# Editing a minibinder against an ARMT1-like domain

A phenylalanine on one of the target's strands meets side chains from two helices of a 63-residue minibinder. The target is a damage-control phosphatase ARMT1-like metal-binding domain-containing protein from Erysipelotrichales. Every structure and outcome here comes from computer prediction, with nothing measured in a lab.

Target: MSINASYHRRQIAAVLYLCDNCGEIVLDKLLILQLQKHFPHLQITVMVRGGEVLNDATMRDVRQIHLDEVCPCTSSQVPLAGCDLRHIGEDARALLASSDMIIAKGQANFESLYGCGLPIYYLLLCKCDYFCEQFRMHHLKGIFAYEKTLEISSAK

Starting binder: PSKIFIQIYKTFKKQNLSKQEKKILKYIIMTFYLEVKQDKDYEISEEEEKAYKKVLEYLDSPN

In silico complex, binder last:
Amino acid sequence: MSINASYHRRQIAAVLYLCDNCGEIVLDKLLILQLQKHFPHLQITVMVRGGEVLNDATMRDVRQIHLDEVCPCTSSQVPLAGCDLRHIGEDARALLASSDMIIAKGQANFESLYGCGLPIYYLLLCKCDYFCEQFRMHHLKGIFAYEKTLEISSAK
Amino acid sequence: PSKIFIQIYKTFKKQNLSKQEKKILKYIIMTFYLEVKQDKDYEISEEEEKAYKKVLEYLDSPN
């Protein structure tokens, strides 16, 4: 039996946006501006890597496009891909744990956070056949998933 | 061929999204659509364009 009373409200005030690579950060900024315009009550925070790793966005990129002038920006506090709760800084972990909605871009964030139980929406374009096969996502190539109802396609 | 938006539609139909969630997710999905369209490794089929529109209709729905 499902209890469909509206009292299972998902009141969203704190939104955490986990960036992936620096090539996406301009569109990330545009989305954040649209969210602020249409939802001025949201407290949106951006999180990038705590140091240089591959082409992932860092605070240097944030400052370069002036994203820090739009909303609070912080880092994972470590120079590692992804956002593994066991390895990121204490402040970063606390922010993830306290957010009402988390938007996680890219493969590394998905791999490191999958199964953690937080209210995370994952968005990624899977360009590596090995990754797609590992998570049995071969037919999708682009992935949108919600952590709390995450389904990985069974092997066929 | 990619079935990104077909899968998104199925994912959202499984969830009891609140009105607030639908409104926020609409902007997220629209931005993701732009990312897919700008990616030269991806070609959005007519079927996927229709699925994208269905996702937006669902997110605009009052329920």

Each variant edits the incumbent, the best binder so far, and is compared with it.

1. Binder Ile4, in helix 1, touches target Gly142. Binder Tyr27, in helix 2, lies against target Gln34, Leu35, His38 and Phe39, hydrogen-bonding to His38. What happens to predicted affinity with I4V and Y27L? It falls. Both smaller residues keep their neighbors, but leucine cannot make the hydrogen bond, which may contribute.

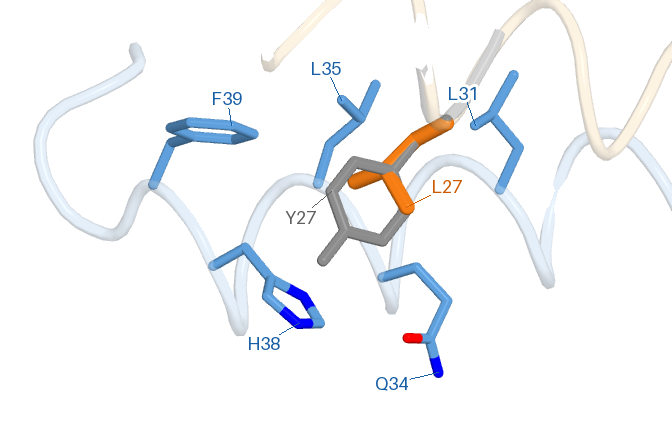
Y27L near target Gln34, Leu35, His38 and Phe39, with the old side chain gray, the new one orange and the target's residues blue. Each close-up shows one of several predicted models, with close polar atoms joined by dashes; the description keeps to bonds found in a majority of the models.

2. Binder Ser2 grazes target His139, and Tyr27 bonds to target His38. Do S2M and Y27L make a stronger, weaker or unchanged binder? Weaker, as modelled. Methionine only brushes target Lys141, the His38 bond disappears, and binder Gln7 leaves target Leu140. Either edit could be responsible.

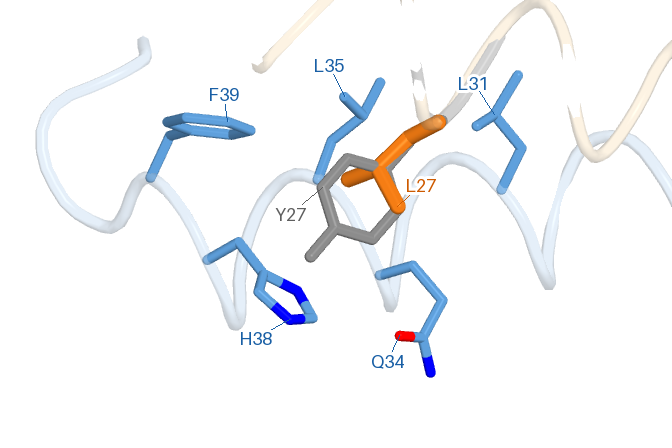
Y27L beside target Leu35, His38 and Phe39.

3. Binder Gln15 rests on target Tyr146. Binder Glu35 forms a salt bridge with target Lys105, though acidic Glu24 and Asp28 of the target lie nearby. Are Q15D and E35A harmful or helpful? Very harmful, by prediction. Aspartate touches target Tyr146 and Thr149, alanine scarcely reaches target Leu27, and the binder repositions. The bridge may be worth more than relief from like charges.

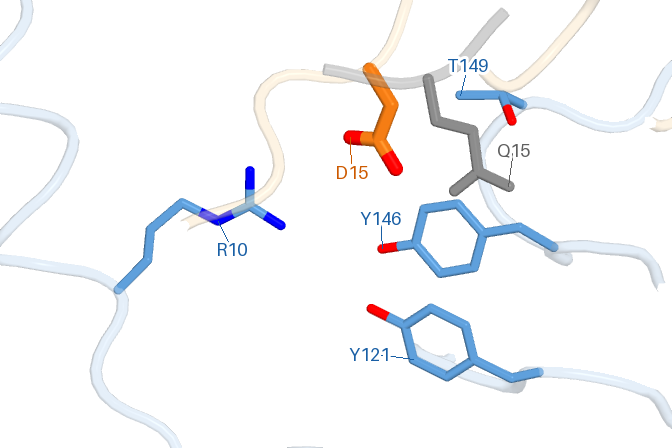
Q15D with target Tyr121, Tyr146 and Thr149.

4. In helix 1, binder Gln7 touches target Leu140 and binder Phe12 meets target Phe144. What do Q7L and F12D do to computed affinity? They reduce it sharply. Leucine skims Phe144, aspartate finds no lasting partner, and binder Thr11 loses Phe144 too. A charge probably suits this hydrophobic patch poorly.

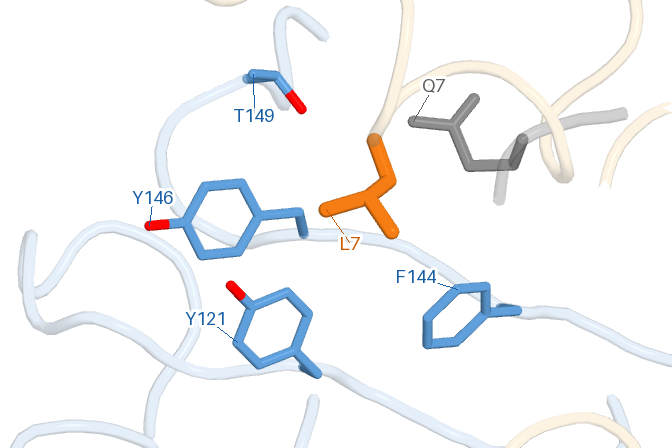
Q7L near target Phe144 and Tyr146, with the old binder laid onto the new pose.

5. Binder Glu21 brushes target Ile12 and Tyr121, while binder Ile24 nestles among target Ile12, Phe39, Leu42 and Met101. Would E21D and I24F make binding worse or better? Worse, in the model. Aspartate falls out of contact, and the ring trades Ile12 for target Leu35 and Ile103. Binder Gln20 loses its bond to the Ile12 backbone, suggesting that the extra bulk displaces neighbors.

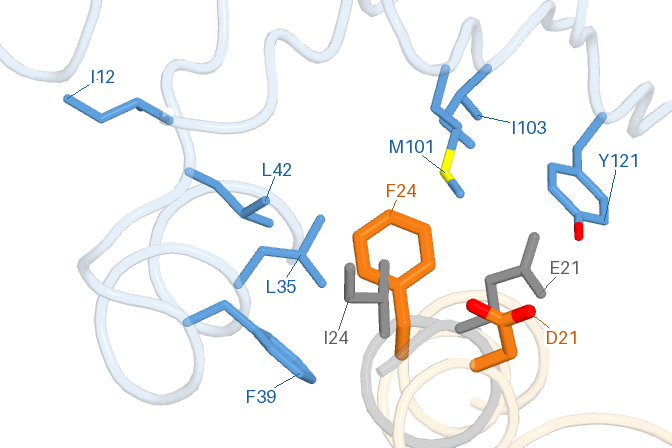
I24F and E21D amid target Ile12, Leu35, Phe39, Leu42 and Met101.

6. Binder Leu25 touches target Tyr121 and Phe144. Binder Tyr42, in a loop, leans on target Leu125 and Lys141 and hydrogen-bonds to the Cys126 and Lys141 backbones. Do L25F and Y42V damage the interface? No, predicted binding holds. Valine reaches only target Leu140, but phenylalanine adds target Met101 and Ile103, perhaps offsetting the lost bonds.

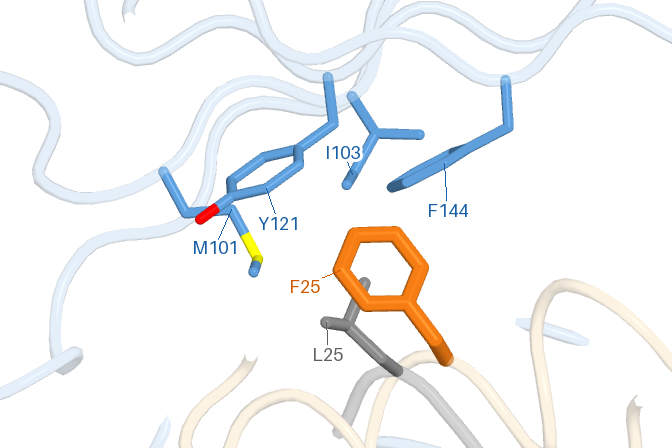
L25F among target Met101, Ile103, Tyr121 and Phe144.

7. Binder Phe32 covers target Leu123, Leu124 and Leu125, and Glu35 pairs with target Lys105. How does predicted affinity respond to F32L and E35M? It drops steeply. Leucine retains only Leu123. Methionine lies against target Leu27, Lys105 and Leu123 but carries no charge. Reduced strand coverage and the missing salt bridge could both matter.

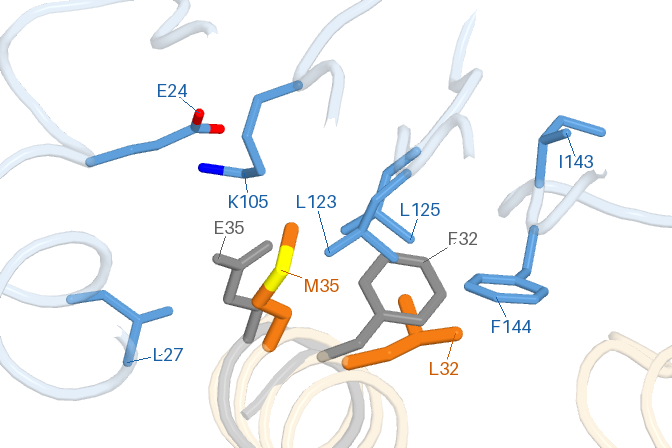
E35M and F32L near target Leu27, Lys105, Leu123 and Leu125.

8. Binder Ser18, in a loop, has no regular partner, while Tyr27 lies along the target helix bearing His38. Where do S18T and Y27H belong: stronger, weaker or no change? No change is predicted. Threonine grazes target Arg9 and Arg10. Histidine keeps target Leu35, His38 and Phe39 without the hydrogen bond, so that bond looks dispensable.

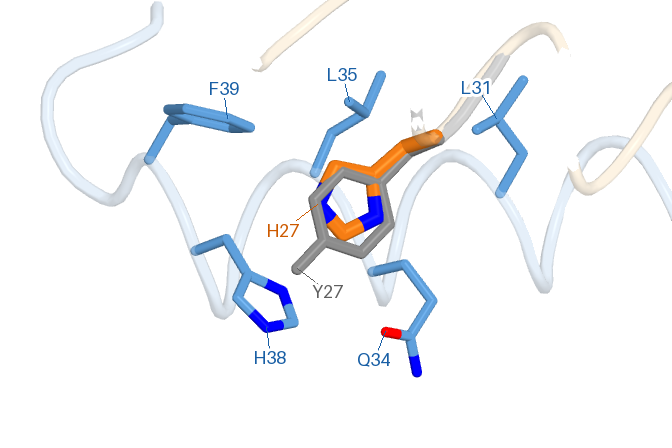
Y27H facing target Leu35, His38 and Phe39.

9. Binder Gln15 touches target Tyr146, and binder Gln20 hydrogen-bonds to target His41 and the Ile12 backbone. Do Q15Y and Q20N harm or help the complex? They harm it, in the calculation. Tyrosine adds target Phe144 and bonds to Thr149 and the Tyr146 backbone, while asparagine bonds to target Gln11 instead. These contacts do not readily explain the decline.

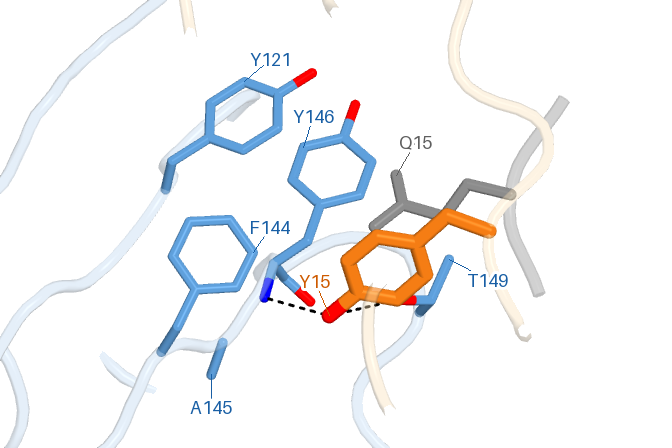
Q15Y beside target Phe144, Tyr146 and Thr149.

10. Binder Glu21 lightly touches target Ile12 and Tyr121, and Glu35 bridges to target Lys105 from within helix 2. What do E21A and E35P do to expected affinity? They cut it severely. The model cannot place the binder reliably, so no new contacts can be read. Proline plausibly disrupts the helix as well as removing the charge.

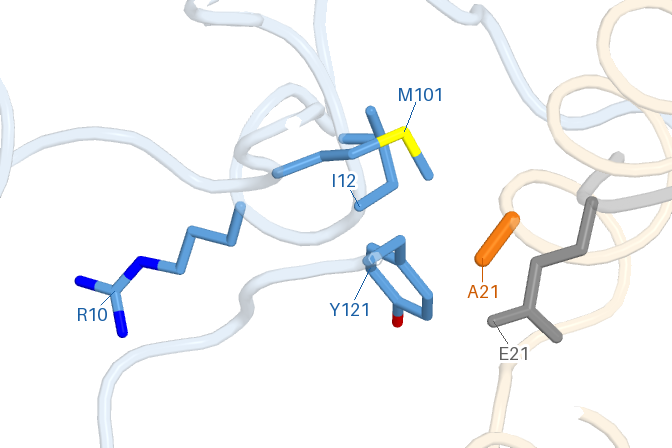
E21A with target Arg10, Ile12 and Tyr121.

11. Binder Ile4 sits on target Gly142, and Gln20 bonds to target Ile12 and His41. Would I4L and Q20S leave the binder worse or better? Neither, by prediction. Leucine adds target Ile143, while the short serine loses touch with the target. The glutamine's bonds appear optional, at least in this pairing.

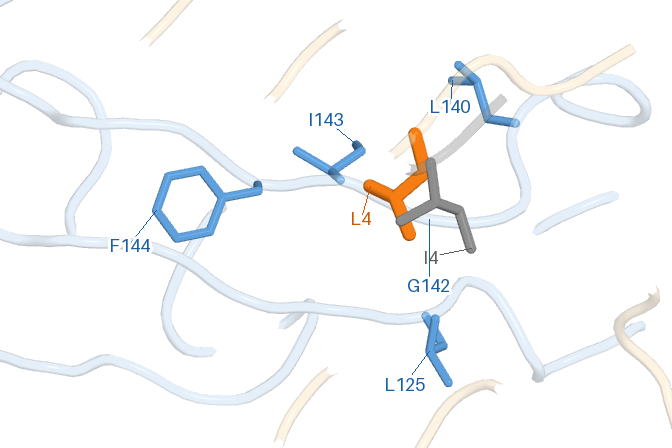
I4L near target Gly142 and Ile143.

12. Binder Gln15 meets target Tyr146, and Tyr42 bonds to the target backbone at Cys126 and Lys141. Is the interface damaged by Q15K and Y42V? Yes, modelled binding suffers. Lysine keeps Tyr146, but valine holds nothing consistently. Unlike variant 6, this one has no larger residue at position 25 that might compensate, though lysine may share the blame.

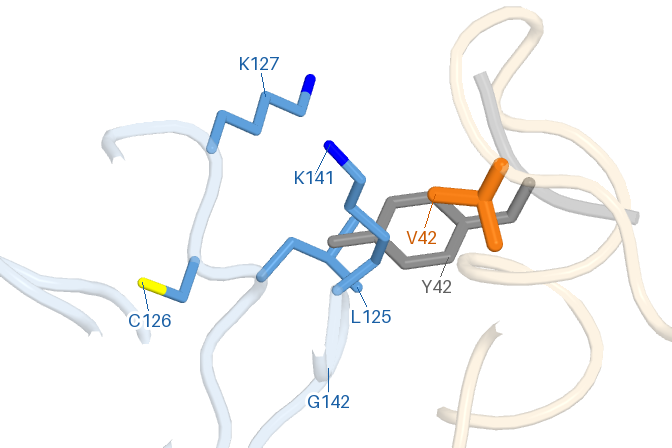
Y42V near target Leu125, Cys126 and Lys141.

13. Binder Ser2 skims target His139, and Leu25 contacts target Tyr121 and Phe144. What becomes of predicted affinity with S2T and L25W? It holds steady. Threonine brushes target Leu140 and tryptophan adds target Met101, while binder Ile28 and Ile29 lose target Leu123 and Phe144, respectively. A large ring seems to fit, at some cost to its neighbors.

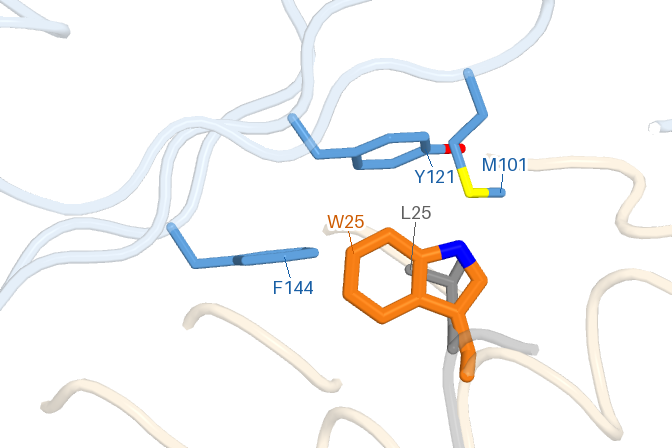
L25W against target Met101, Tyr121 and Phe144.

14. Binder Ser18 is unengaged, and Tyr27 bonds to target His38. Do S18T and Y27L give a stronger binder, a weaker one or no change? No computed change. Threonine grazes target Arg9, leucine keeps the tyrosine's neighbors, and binder Gln15 gains a bond to target Tyr121. The cost of Y27L, if any, apparently depends on the accompanying edit.

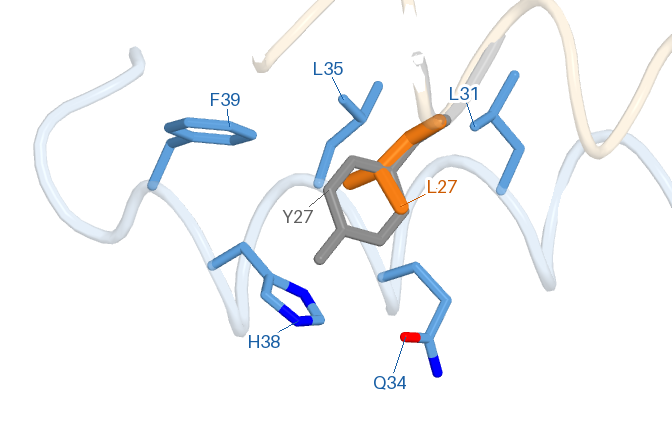
Y27L alongside target Gln34, Leu35, His38 and Phe39.

15. Binder Gln20 bonds to target Ile12 and His41, and binder Thr31 touches target Leu31. Are Q20M and T31L harmful or helpful? Harmful, the model predicts. Methionine lies against target Ile12, Phe39 and His41 without hydrogen bonds, and leucine adds target Leu27. Since variant 11 tolerates losing those bonds, added bulk may be the problem.

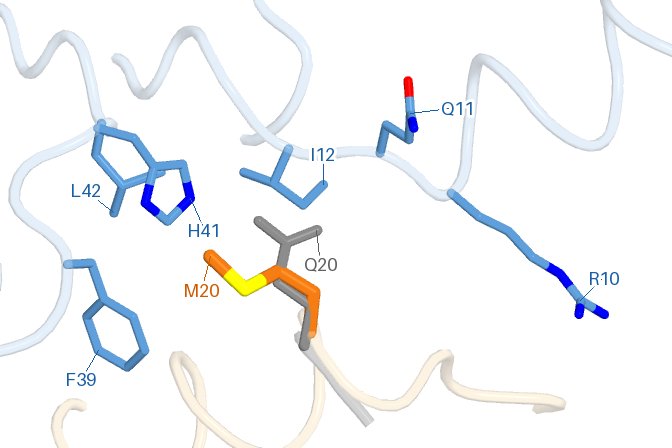
Q20M near target Ile12, Phe39 and His41.

16. Binder Phe12 rests against target Phe144, and Gln20 reaches target Ile12 and His41. What do F12L and Q20N do to predicted affinity? They leave it about where it is. Asparagine disengages, while leucine preserves the Phe144 contact. Set beside variant 4, this suggests that position 12 needs hydrophobicity more than a ring.

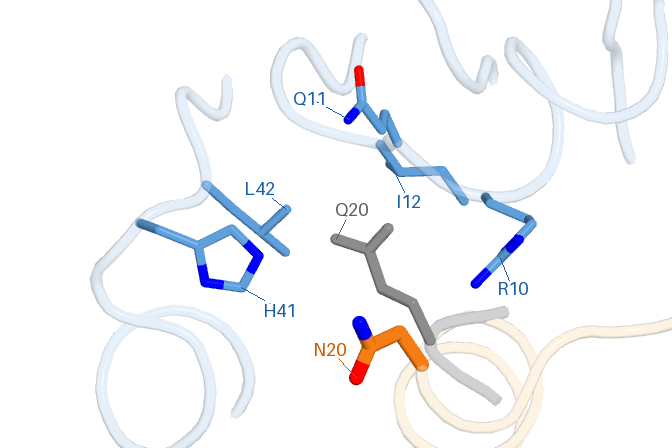
Q20N with target Gln11, Ile12 and His41.

17. In helix 2, binder Lys23 touches target Phe39, and binder Ile28 presses against target Leu31, Ile103 and Leu123. Would K23R and I28A make binding worse or better? Better, as computed, and this variant becomes the incumbent. Arginine keeps Phe39, while alanine only grazes Leu31 and Leu123. Binder Glu21, Leu25 and Ile29 gain target Tyr121, Met101 and Leu123, respectively, though some other contacts lapse. A smaller residue may let the helix settle, but neither edit is tested alone.

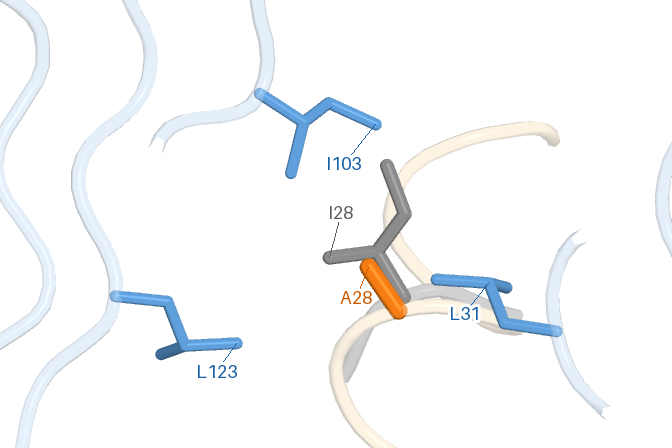
I28A facing target Leu31, Ile103 and Leu123.

18. Binder Gln15 now hydrogen-bonds to target Thr149, and binder Leu17, in the loop between the helices, brushes target Tyr121. Do Q15M and L17P damage the interface? No, predicted binding benefits, and both edits join the incumbent. Methionine spreads across target Tyr121, Phe144 and Tyr146, where a flexible nonpolar chain plausibly fits well. Proline makes no lasting contact but may stiffen the loop.

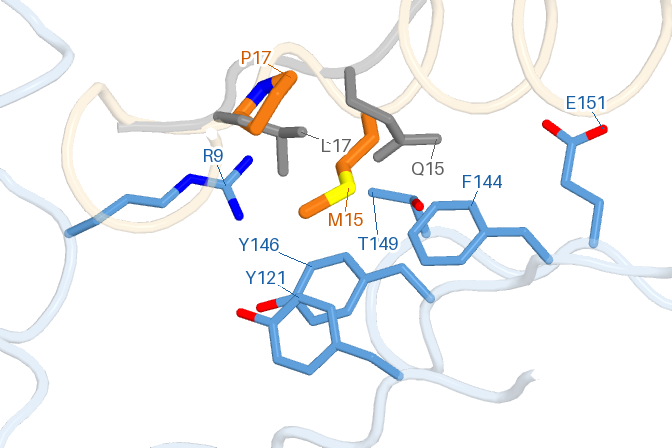
Q15M and L17P near target Tyr121, Phe144 and Tyr146.

19. Binder Ser2 and Glu43 lie in loops, with no consistent target partners in the incumbent. What happens to expected affinity with S2N and E43D? It stays much the same. Neither replacement engages the target, which probably explains the indifference, and the incumbent stands.

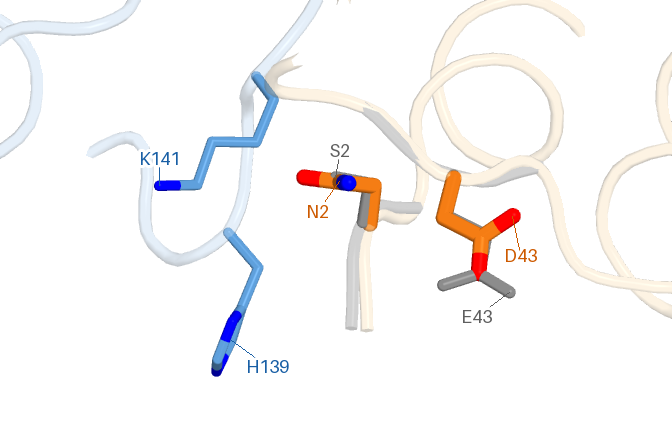
S2N and E43D with target His139 and Lys141.

The best design overall is variant 18, carrying Q15M, L17P, K23R and I28A. Its interface is confidently modelled, and it is predicted to bind better than the starting design.

Final binder: PSKIFIQIYKTFKKMNPSKQEKRILKYAIMTFYLEVKQDKDYEISEEEEKAYKKVLEYLDSPN

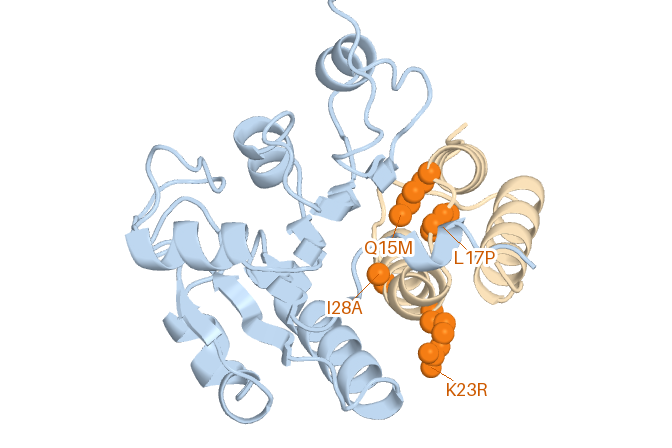
The final complex, with the target pale blue, the binder pale orange and side chains that differ from the start as orange spheres.

The predictions favor hydrophobic cover for the target's Tyr121, Phe144 and Tyr146: phenylalanine or leucine at binder position 12, methionine at 15, and leucine or an aromatic at 25. Along helix 2, they favor Ile24 in the pocket by target Phe39, Phe32 over target Leu123 to Leu125, and a small Ala28 together with Arg23. Binder positions 20 and 27 tolerate some substitutions.

Among polar contacts, the models favor keeping binder Glu35 opposite target Lys105, since every variant replacing it fares far worse. The final binder also retains Tyr42's backbone bonds and the untested salt bridges from Asp39 and Asp41 to target Lys127. The predictions argue against charge at binder positions 12 and 15, extra bulk at 24 or at 20 and 31 together, and proline at 35. Because edits always come in pairs, each single-position preference remains an inference.